Point mutations in a nanobody designed against Mini-ribonuclease 3

The target is Mini-ribonuclease 3 from Listeria monocytogenes serovar 1/2a.

Target sequence: MAEVKEYKQLNGLALAYMGDAVYEKFIREYLLAAGKTKPNQLHKTATKFVSAKGQAVALKAMIAEGFLTEEEDRIAKRGRNAKSYTVPKNTDPGTYSMSTSFEAVLGYLYLAGEMERLQEWMEKALEIVEKGVETN

Starting nanobody sequence, numbered sequentially along the chain: EVKLVESGGGLVQPGGSLRLSCAASGFTSNINVMGWYRQTPGKQRDLVADILRIGSTDYGDSVKGRFTISRDNTKNTVYLQMNSLKPEDTAVYYCARKEWKNYKMDEYWGQGTQVTVSS

Here is the predicted structure of the unmutated complex.
């Protein structure tokens, strides 16, 4: 793992940039361990978790449960307040803001070396999305 | 204690139908995949079908279009509807549950139920 000494000073978009990759890796590992090997099914199923919608659903529930630490809440605000030059065309700004916050916290935890807490976050998010998106 | 209880196997004529059920009890993980595997003597267990809690399904090539897997999360039960049965579907069918926690997938297996397709 590369050392990023100034990670505490990274803006929300830079943290989210790292968090995007970290969460994608975790979801791919989960799906492969579950025995999913067909590329189209891997992509379709992974999108339910890694999409802005899926991430926003997870973060909203985690906040409502009081899951975040004070530090994590501060980093999430950094993600919500980040100026974005490109919001995906098919994603409303509120959902995109929430997904950026989710990824910013994951990126922060990863760069801080907080691997146990990072795992707790990603497993909690996975559980929430599976329970909340199990229909149609 | 954790338990998988299979039911619904038996003898059926070619072209017939059977519905397998597998009830799971005692499990604590909400992140799991359940499915059915089958085995004939002298061969390895083959995937028949599996289903994630989120509803994503996968099927073995030889059963696609004829078999349908479903699950009822409120009853912790997975079902396999087997239509247009053929003699080559004759096997012991095993329920399986794979639980994800701490980057580890733990596998649990039922005792199996015999399905025999013959005249």

All structures and effects on binding described here come from computation, not experiment.

Against the starting design, the K104R mutant ties on predicted affinity. Neither lysine nor arginine at this CDR3 position makes a lasting contact with the target, and the positive charge is conserved. A few contacts appear elsewhere, including a salt bridge from binder Asp61 to target Lys38, but they bring no net benefit, and Lys104 stays.

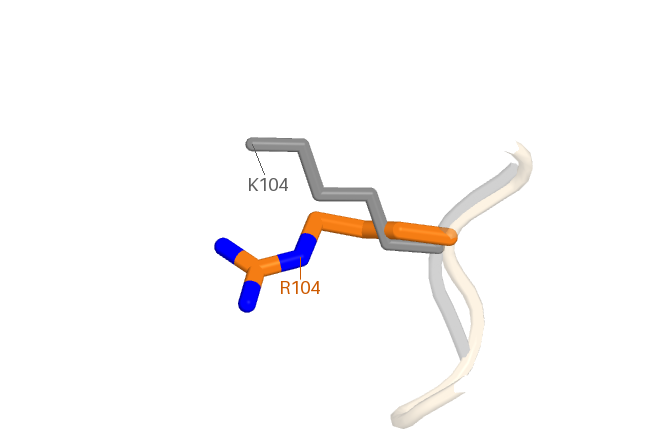
Close-up of K104R, with the old side chain in gray and the new one in orange; target residues, blue in these close-ups, are too distant to appear here. Throughout, dashed lines are the polar contacts of just the one model drawn; the discussion ignores those that don't recur across predictions.

With K98I, the binder is predicted to bind the target far less readily. Lys98 in CDR3 only grazes target Ala34, and the mutant cannot be placed reliably on the target. So small a contact does not explain so large a loss, although the lysine might help to hold CDR3 in shape. The mutation is discarded.

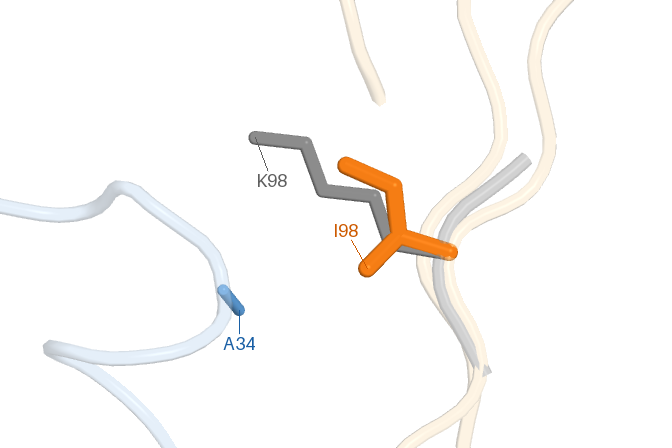
Close-up of K98I with target Ala34.

The binding prediction for D58Y is essentially no change. Asp58 in CDR2 forms a salt bridge with target Lys38, whereas the tyrosine lies against target Lys38 and Gln41. Nearby, binder Ser56 gains a hydrogen bond to target Lys48 and gives up its packing against target Thr45. The new contacts plausibly just offset those lost, and Asp58 is retained.

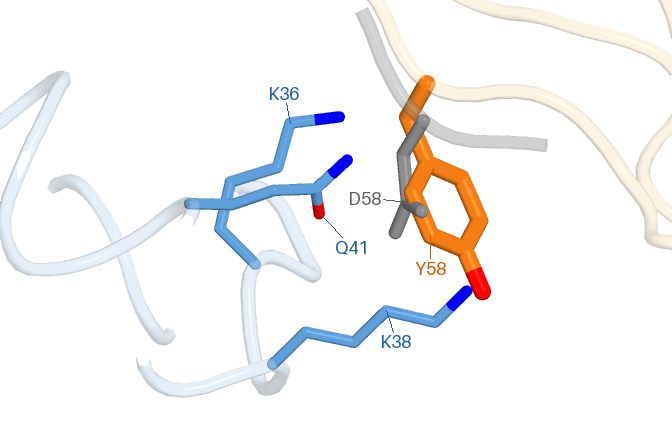
Close-up of D58Y with target Lys36, Lys38 and Gln41.

Mutant N32T, modelled against the target, shows no appreciable change in affinity. Asn32 in CDR1 lightly brushes target Tyr30 and Glu130, and threonine keeps only the faint contact with Tyr30. One small polar side chain appears able to stand in for another here. The starting design remains the best design so far.

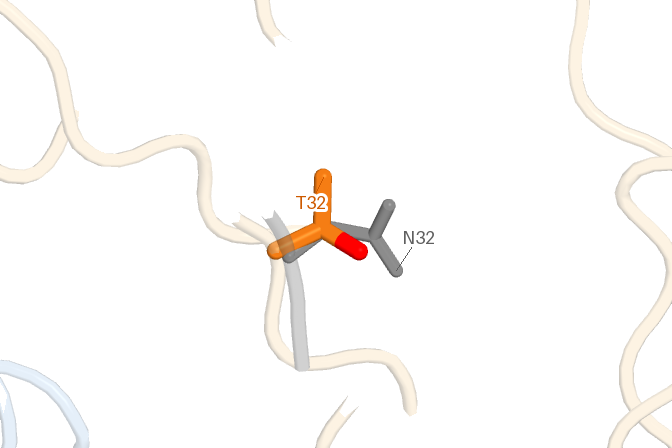
Close-up of N32T, with no target residue near enough to be drawn.

The T28I mutant is predicted to bind the target slightly better. Position 28 in CDR1 has no persistent contact with the target as either threonine or isoleucine. Elsewhere, the backbone of binder Thr57 gains a hydrogen bond to target Gln41, and binder Trp100 gains packing against target Glu29. Any benefit therefore seems indirect, and the contacts do not show how it arises. T28I is carried forward.

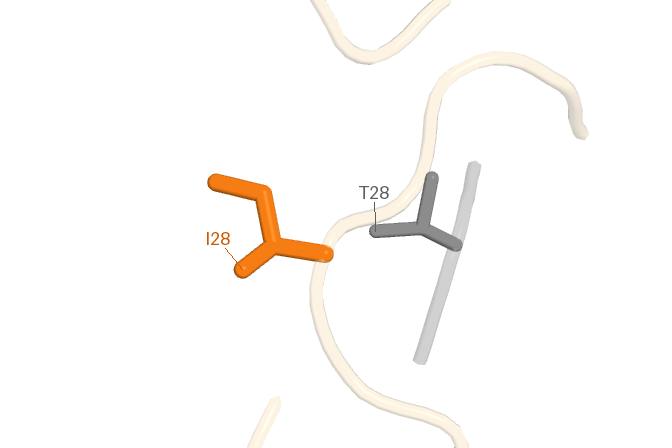
Close-up of T28I, with no target residue within drawing range.

In the binder's CDR1, V33F weakens predicted binding to the target. Val33 rests against target Ala34, whereas phenylalanine makes only glancing contact with target Ala34 and Lys36. Binder Asn32 gains hydrogen bonds to target Tyr30 and Glu130, but binder Asn30 loses its hold on target Glu127, and binder Ile31 comes away from target Tyr30. The ring is probably too large for the space that valine fills and so shifts the loop. Val33 stays.

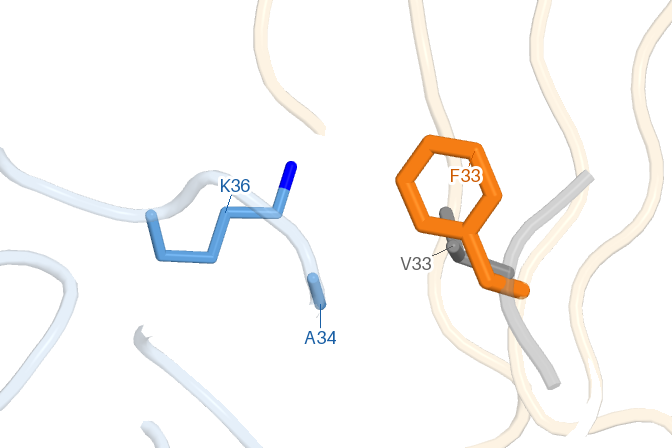
Close-up of V33F with target Ala34 and Lys36.

Against the best design so far, the E107D mutant ties on computed affinity. The mutation shortens an acidic CDR3 side chain that does not steadily engage the target in either form. An unfavorable approach between binder Lys64 and target Lys38 disappears, with no evident benefit. The mutation is not kept.

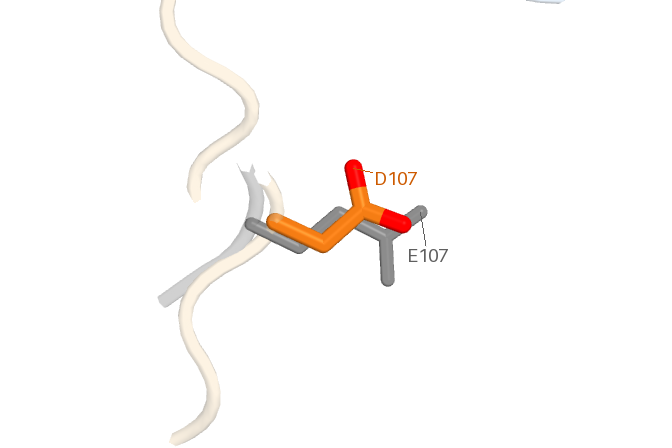
Close-up of E107D, with no target residue near enough to be drawn.

With W100Y, the binder is expected to bind the target much as before. Trp100 in CDR3 spreads across target Phe26, Glu29, Tyr30 and Ala33. Tyrosine keeps the contacts with Phe26 and Tyr30, reaches target Glu123 and forms a hydrogen bond to target Gln119, while the salt bridge from binder Asp58 to target Lys38 is lost. This helical surface seems to accept either aromatic side chain, and Trp100 is retained.

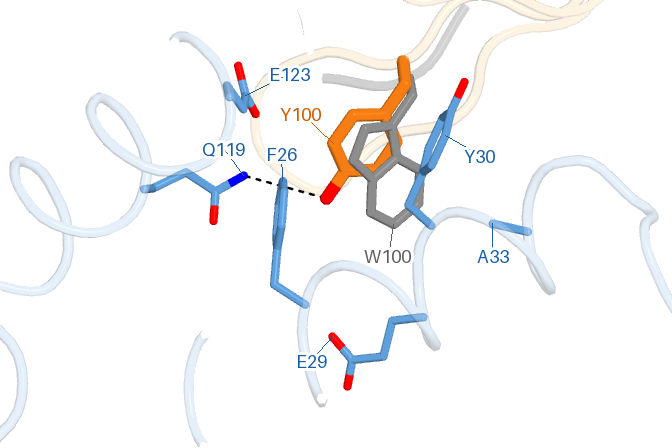
Close-up of W100Y with target Phe26, Glu29, Tyr30, Ala33, Gln119 and Glu123.

The binding prediction for R53G is a gain. Arg53 in CDR2 lies against target Glu130 and forms a salt bridge with target Glu134, whereas glycine only skims Glu130. Binder Asn73 also loses its hydrogen bond to target Glu134, but binder Ile54 now reaches target Val129. Removing the long side chain may let the neighboring isoleucine settle more fully against the helix, which could be worth more than the lost polar contacts. R53G joins T28I in the best design so far.

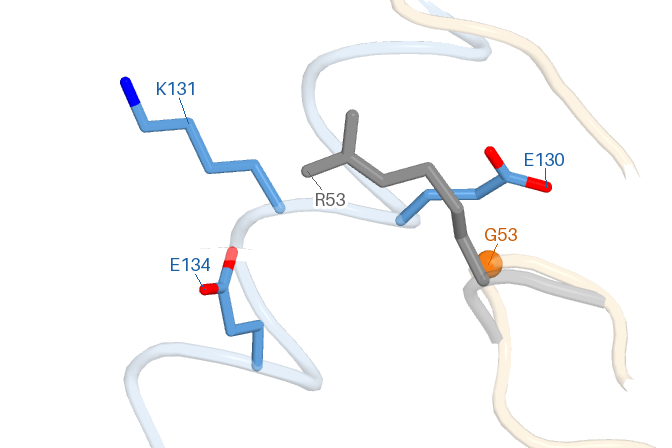
Close-up of R53G with target Glu130, Lys131 and Glu134.

Mutant D50K, modelled against the target, shows little change in affinity. Asp50 in CDR2 forms a salt bridge with target Lys36. The new lysine instead donates hydrogen bonds to the backbone of target Ala34 and Gly35, and binder Ser56 and Thr57 pick up hydrogen bonds to target Lys36. Free carbonyl groups at the end of a helix suit a positive side chain, which may explain why the charge reversal is tolerated. Asp50 stays.

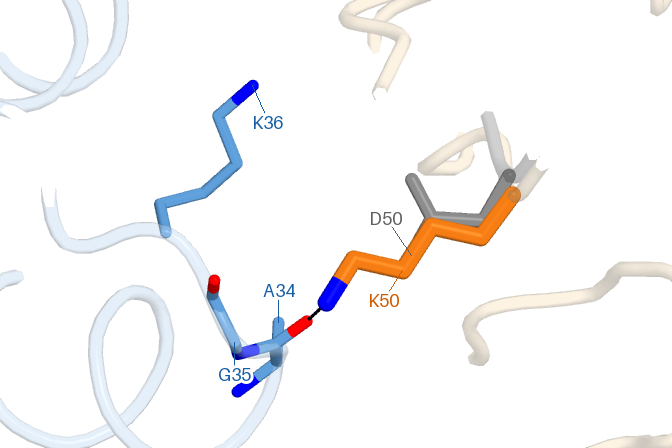
Close-up of D50K with target Ala34, Gly35 and Lys36.

The L52Y mutant is predicted to bind the target far worse. Leu52 in CDR2 sits against target Lys36, and tyrosine extends this contact to target Tyr30, Leu31 and Ala34. However, binder Val33 loses target Ala34, binder Asp50 loses its salt bridge to target Lys36, and binder Ile54 leaves target Val129. The larger ring appears to make its own contacts at the expense of its neighbors. The mutation is discarded.

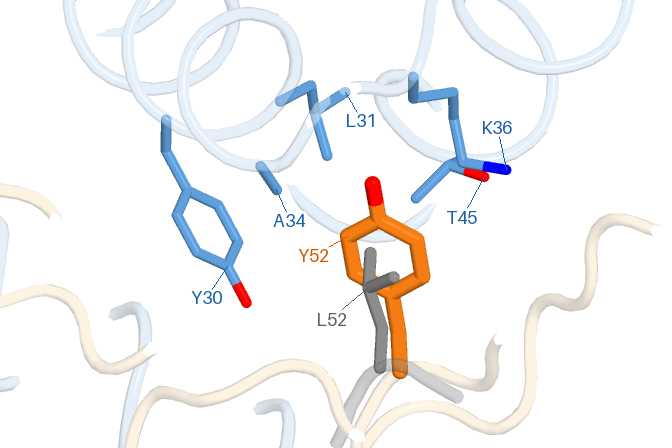
Close-up of L52Y with target Tyr30, Leu31, Ala34, Lys36 and Thr45.

In the binder's CDR1, N32L weakens predicted binding to the target. Like asparagine, leucine has only marginal contact with target Tyr30 and Glu130. The difference lies beside it, where binder Asn30 and Ile31 both lose contact with target Glu127. Since threonine is tolerated here, the loop may need a polar residue at this position to keep its arrangement. Asn32 is retained.

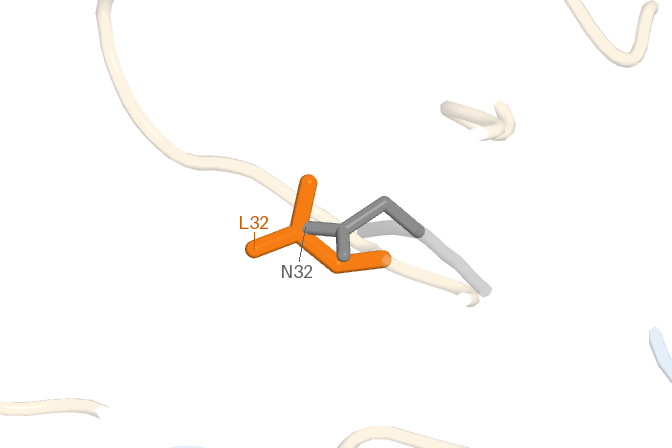
Close-up of N32L, with no target residue within drawing range.

Against the best design so far, the N32H mutant ties on predicted affinity. Histidine keeps the light contacts of asparagine with target Tyr30 and Glu130 and also grazes target Glu134. The neighboring contacts with target Glu127 survive, which suggests that polarity matters more than size at this position. The mutation is not carried forward.

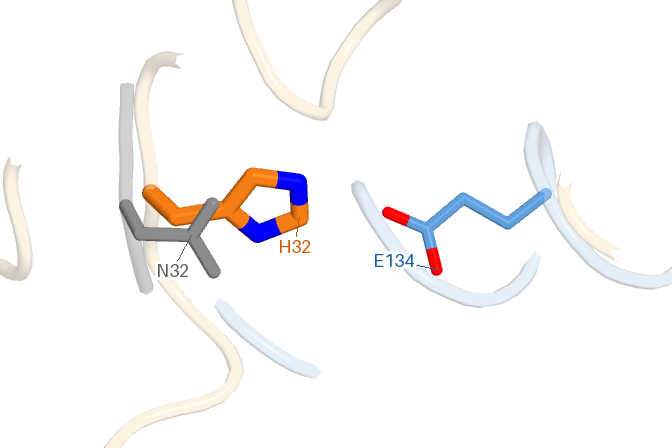
Close-up of N32H with target Glu134.

With E107D, now made on the T28I/R53G background, the binder is expected to bind the target as before. Neither glutamate nor aspartate at this CDR3 position holds a contact with the target, and the rest of the interface is unchanged. Glu107 again stays.

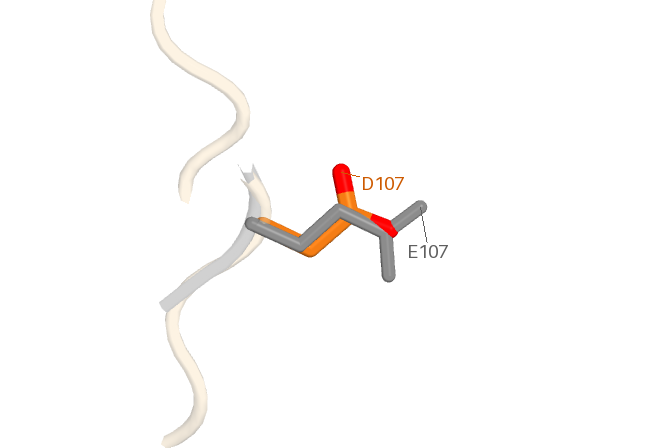
Close-up of E107D, with the target too distant to be drawn.

The binding prediction for I31Y is a slight gain. Ile31 in CDR1 nestles against target Tyr30, Glu123, Leu126 and Glu127, whereas tyrosine merely brushes target Glu130. In exchange, binder Asn32 now lies against target Tyr30, forms a backbone hydrogen bond to it and adds a hydrogen bond to target Glu130. The benefit may come from a repositioned loop more than from the ring itself. I31Y is carried forward with T28I/R53G.

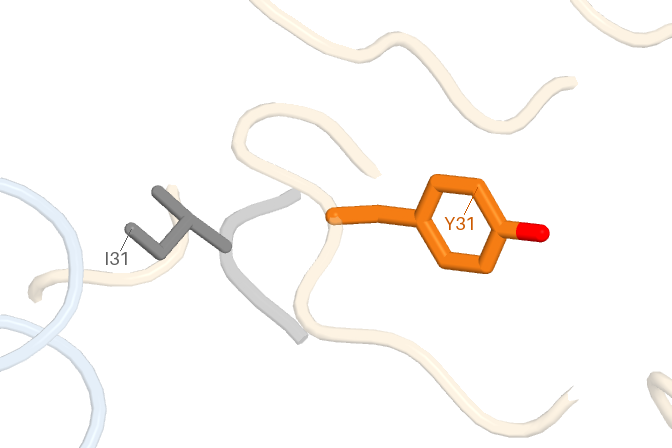
Close-up of I31Y, with the previous binder superimposed on the new pose and no target residue near enough to be drawn.

Mutant G53A, modelled against the target, shows no appreciable change in affinity. Gly53 in CDR2 has only faint contacts with target Tyr30, Glu130 and Val133. Alanine sits more firmly against target Glu130 and Glu134, but binder Ile54 loses target Val133. Taken with the result for arginine, this suggests that the position favors a small residue without strictly requiring glycine. Gly53 is retained.

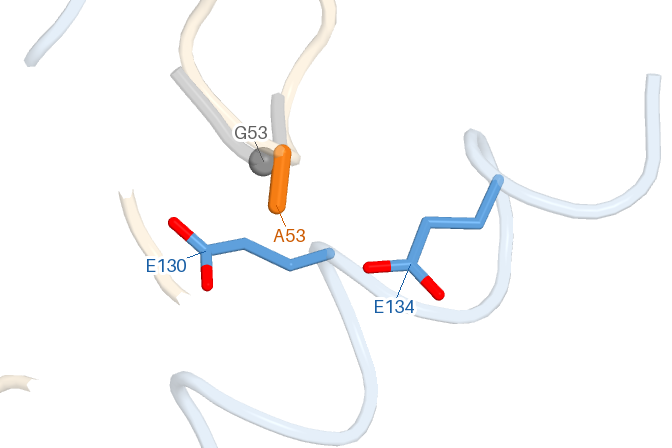
Close-up of G53A with target Glu130 and Glu134.

The S56L mutant is predicted to bind the target about as well as the best design so far. Ser56 in CDR2 forms a hydrogen bond with target Thr45, which leucine replaces with packing against target Lys36, Gln41 and Thr45. Binder Ile54 again loses target Val133. The added nonpolar contact seems roughly to balance these losses, and Ser56 stays.

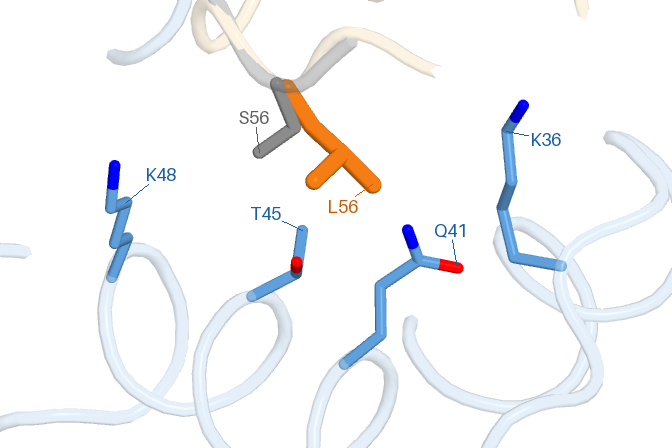
Close-up of S56L with target Lys36, Gln41, Thr45 and Lys48.

In the binder's CDR2, I54H greatly weakens predicted binding to the target. Ile54 fits among target Lys48, Phe49, Val129, Glu130 and Val133. Histidine forms hydrogen bonds with target Glu130 but loses both valines, and binder Asn32 loses its contacts with target Tyr30 and Glu130. A flat, polar ring is probably a poor match for this largely hydrophobic patch, and the new hydrogen bonds do not appear to compensate. The mutation is discarded.

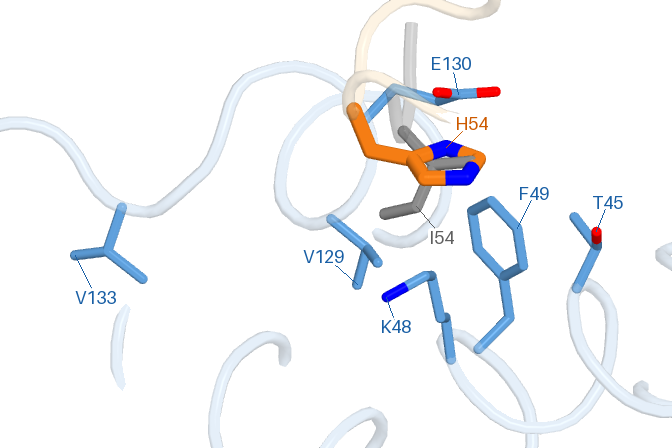
Close-up of I54H with target Thr45, Lys48, Phe49, Val129, Glu130 and Val133.

The best design overall is T28I/I31Y/R53G. It is predicted to bind far better than the starting nanobody, although confidence in its modelled interface is only moderate.

Final nanobody sequence: EVKLVESGGGLVQPGGSLRLSCAASGFISNYNVMGWYRQTPGKQRDLVADILGIGSTDYGDSVKGRFTISRDNTKNTVYLQMNSLKPEDTAVYYCARKEWKNYKMDEYWGQGTQVTVSS

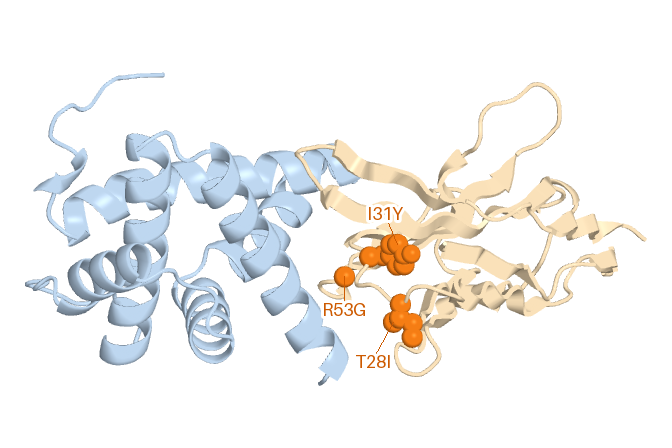
The whole final complex, with the target in pale blue, the binder in pale orange and the side chains that differ from the starting design as orange spheres.

The predictions favor a binder that covers two largely nonpolar patches on the target's helices. The first, around target Phe49, Val129 and Val133, suits an aliphatic side chain such as binder Ile54, with a small glycine or alanine beside it at position 53. The second, formed by target Phe26, Tyr30, Ala33 and Ala34, is covered by binder Trp100, Tyr103, Met105 and the compact Val33, and tyrosine serves about as well as tryptophan at position 100. In CDR1, the predictions favor a polar residue at position 32 and, by slight and probably indirect margins, Ile28 and Tyr31.

Along the target loop that carries Lys36 and Lys38, binder Leu52 supplies packing, and binder Asp50 and Asp58 supply salt bridges. Either aspartate can be replaced at little predicted cost by a residue that finds other contacts, as can binder Ser56. Conservative changes at binder positions 104 and 107, away from the target, make little difference.

The predictions disfavor aromatic bulk at binder positions 33 and 52, leucine at 32, arginine at 53 and histidine at 54. They also favor keeping binder Lys98, despite its minimal contact with the target. Overall, they favor side chains that leave their neighbors well seated over those that simply add contacts of their own.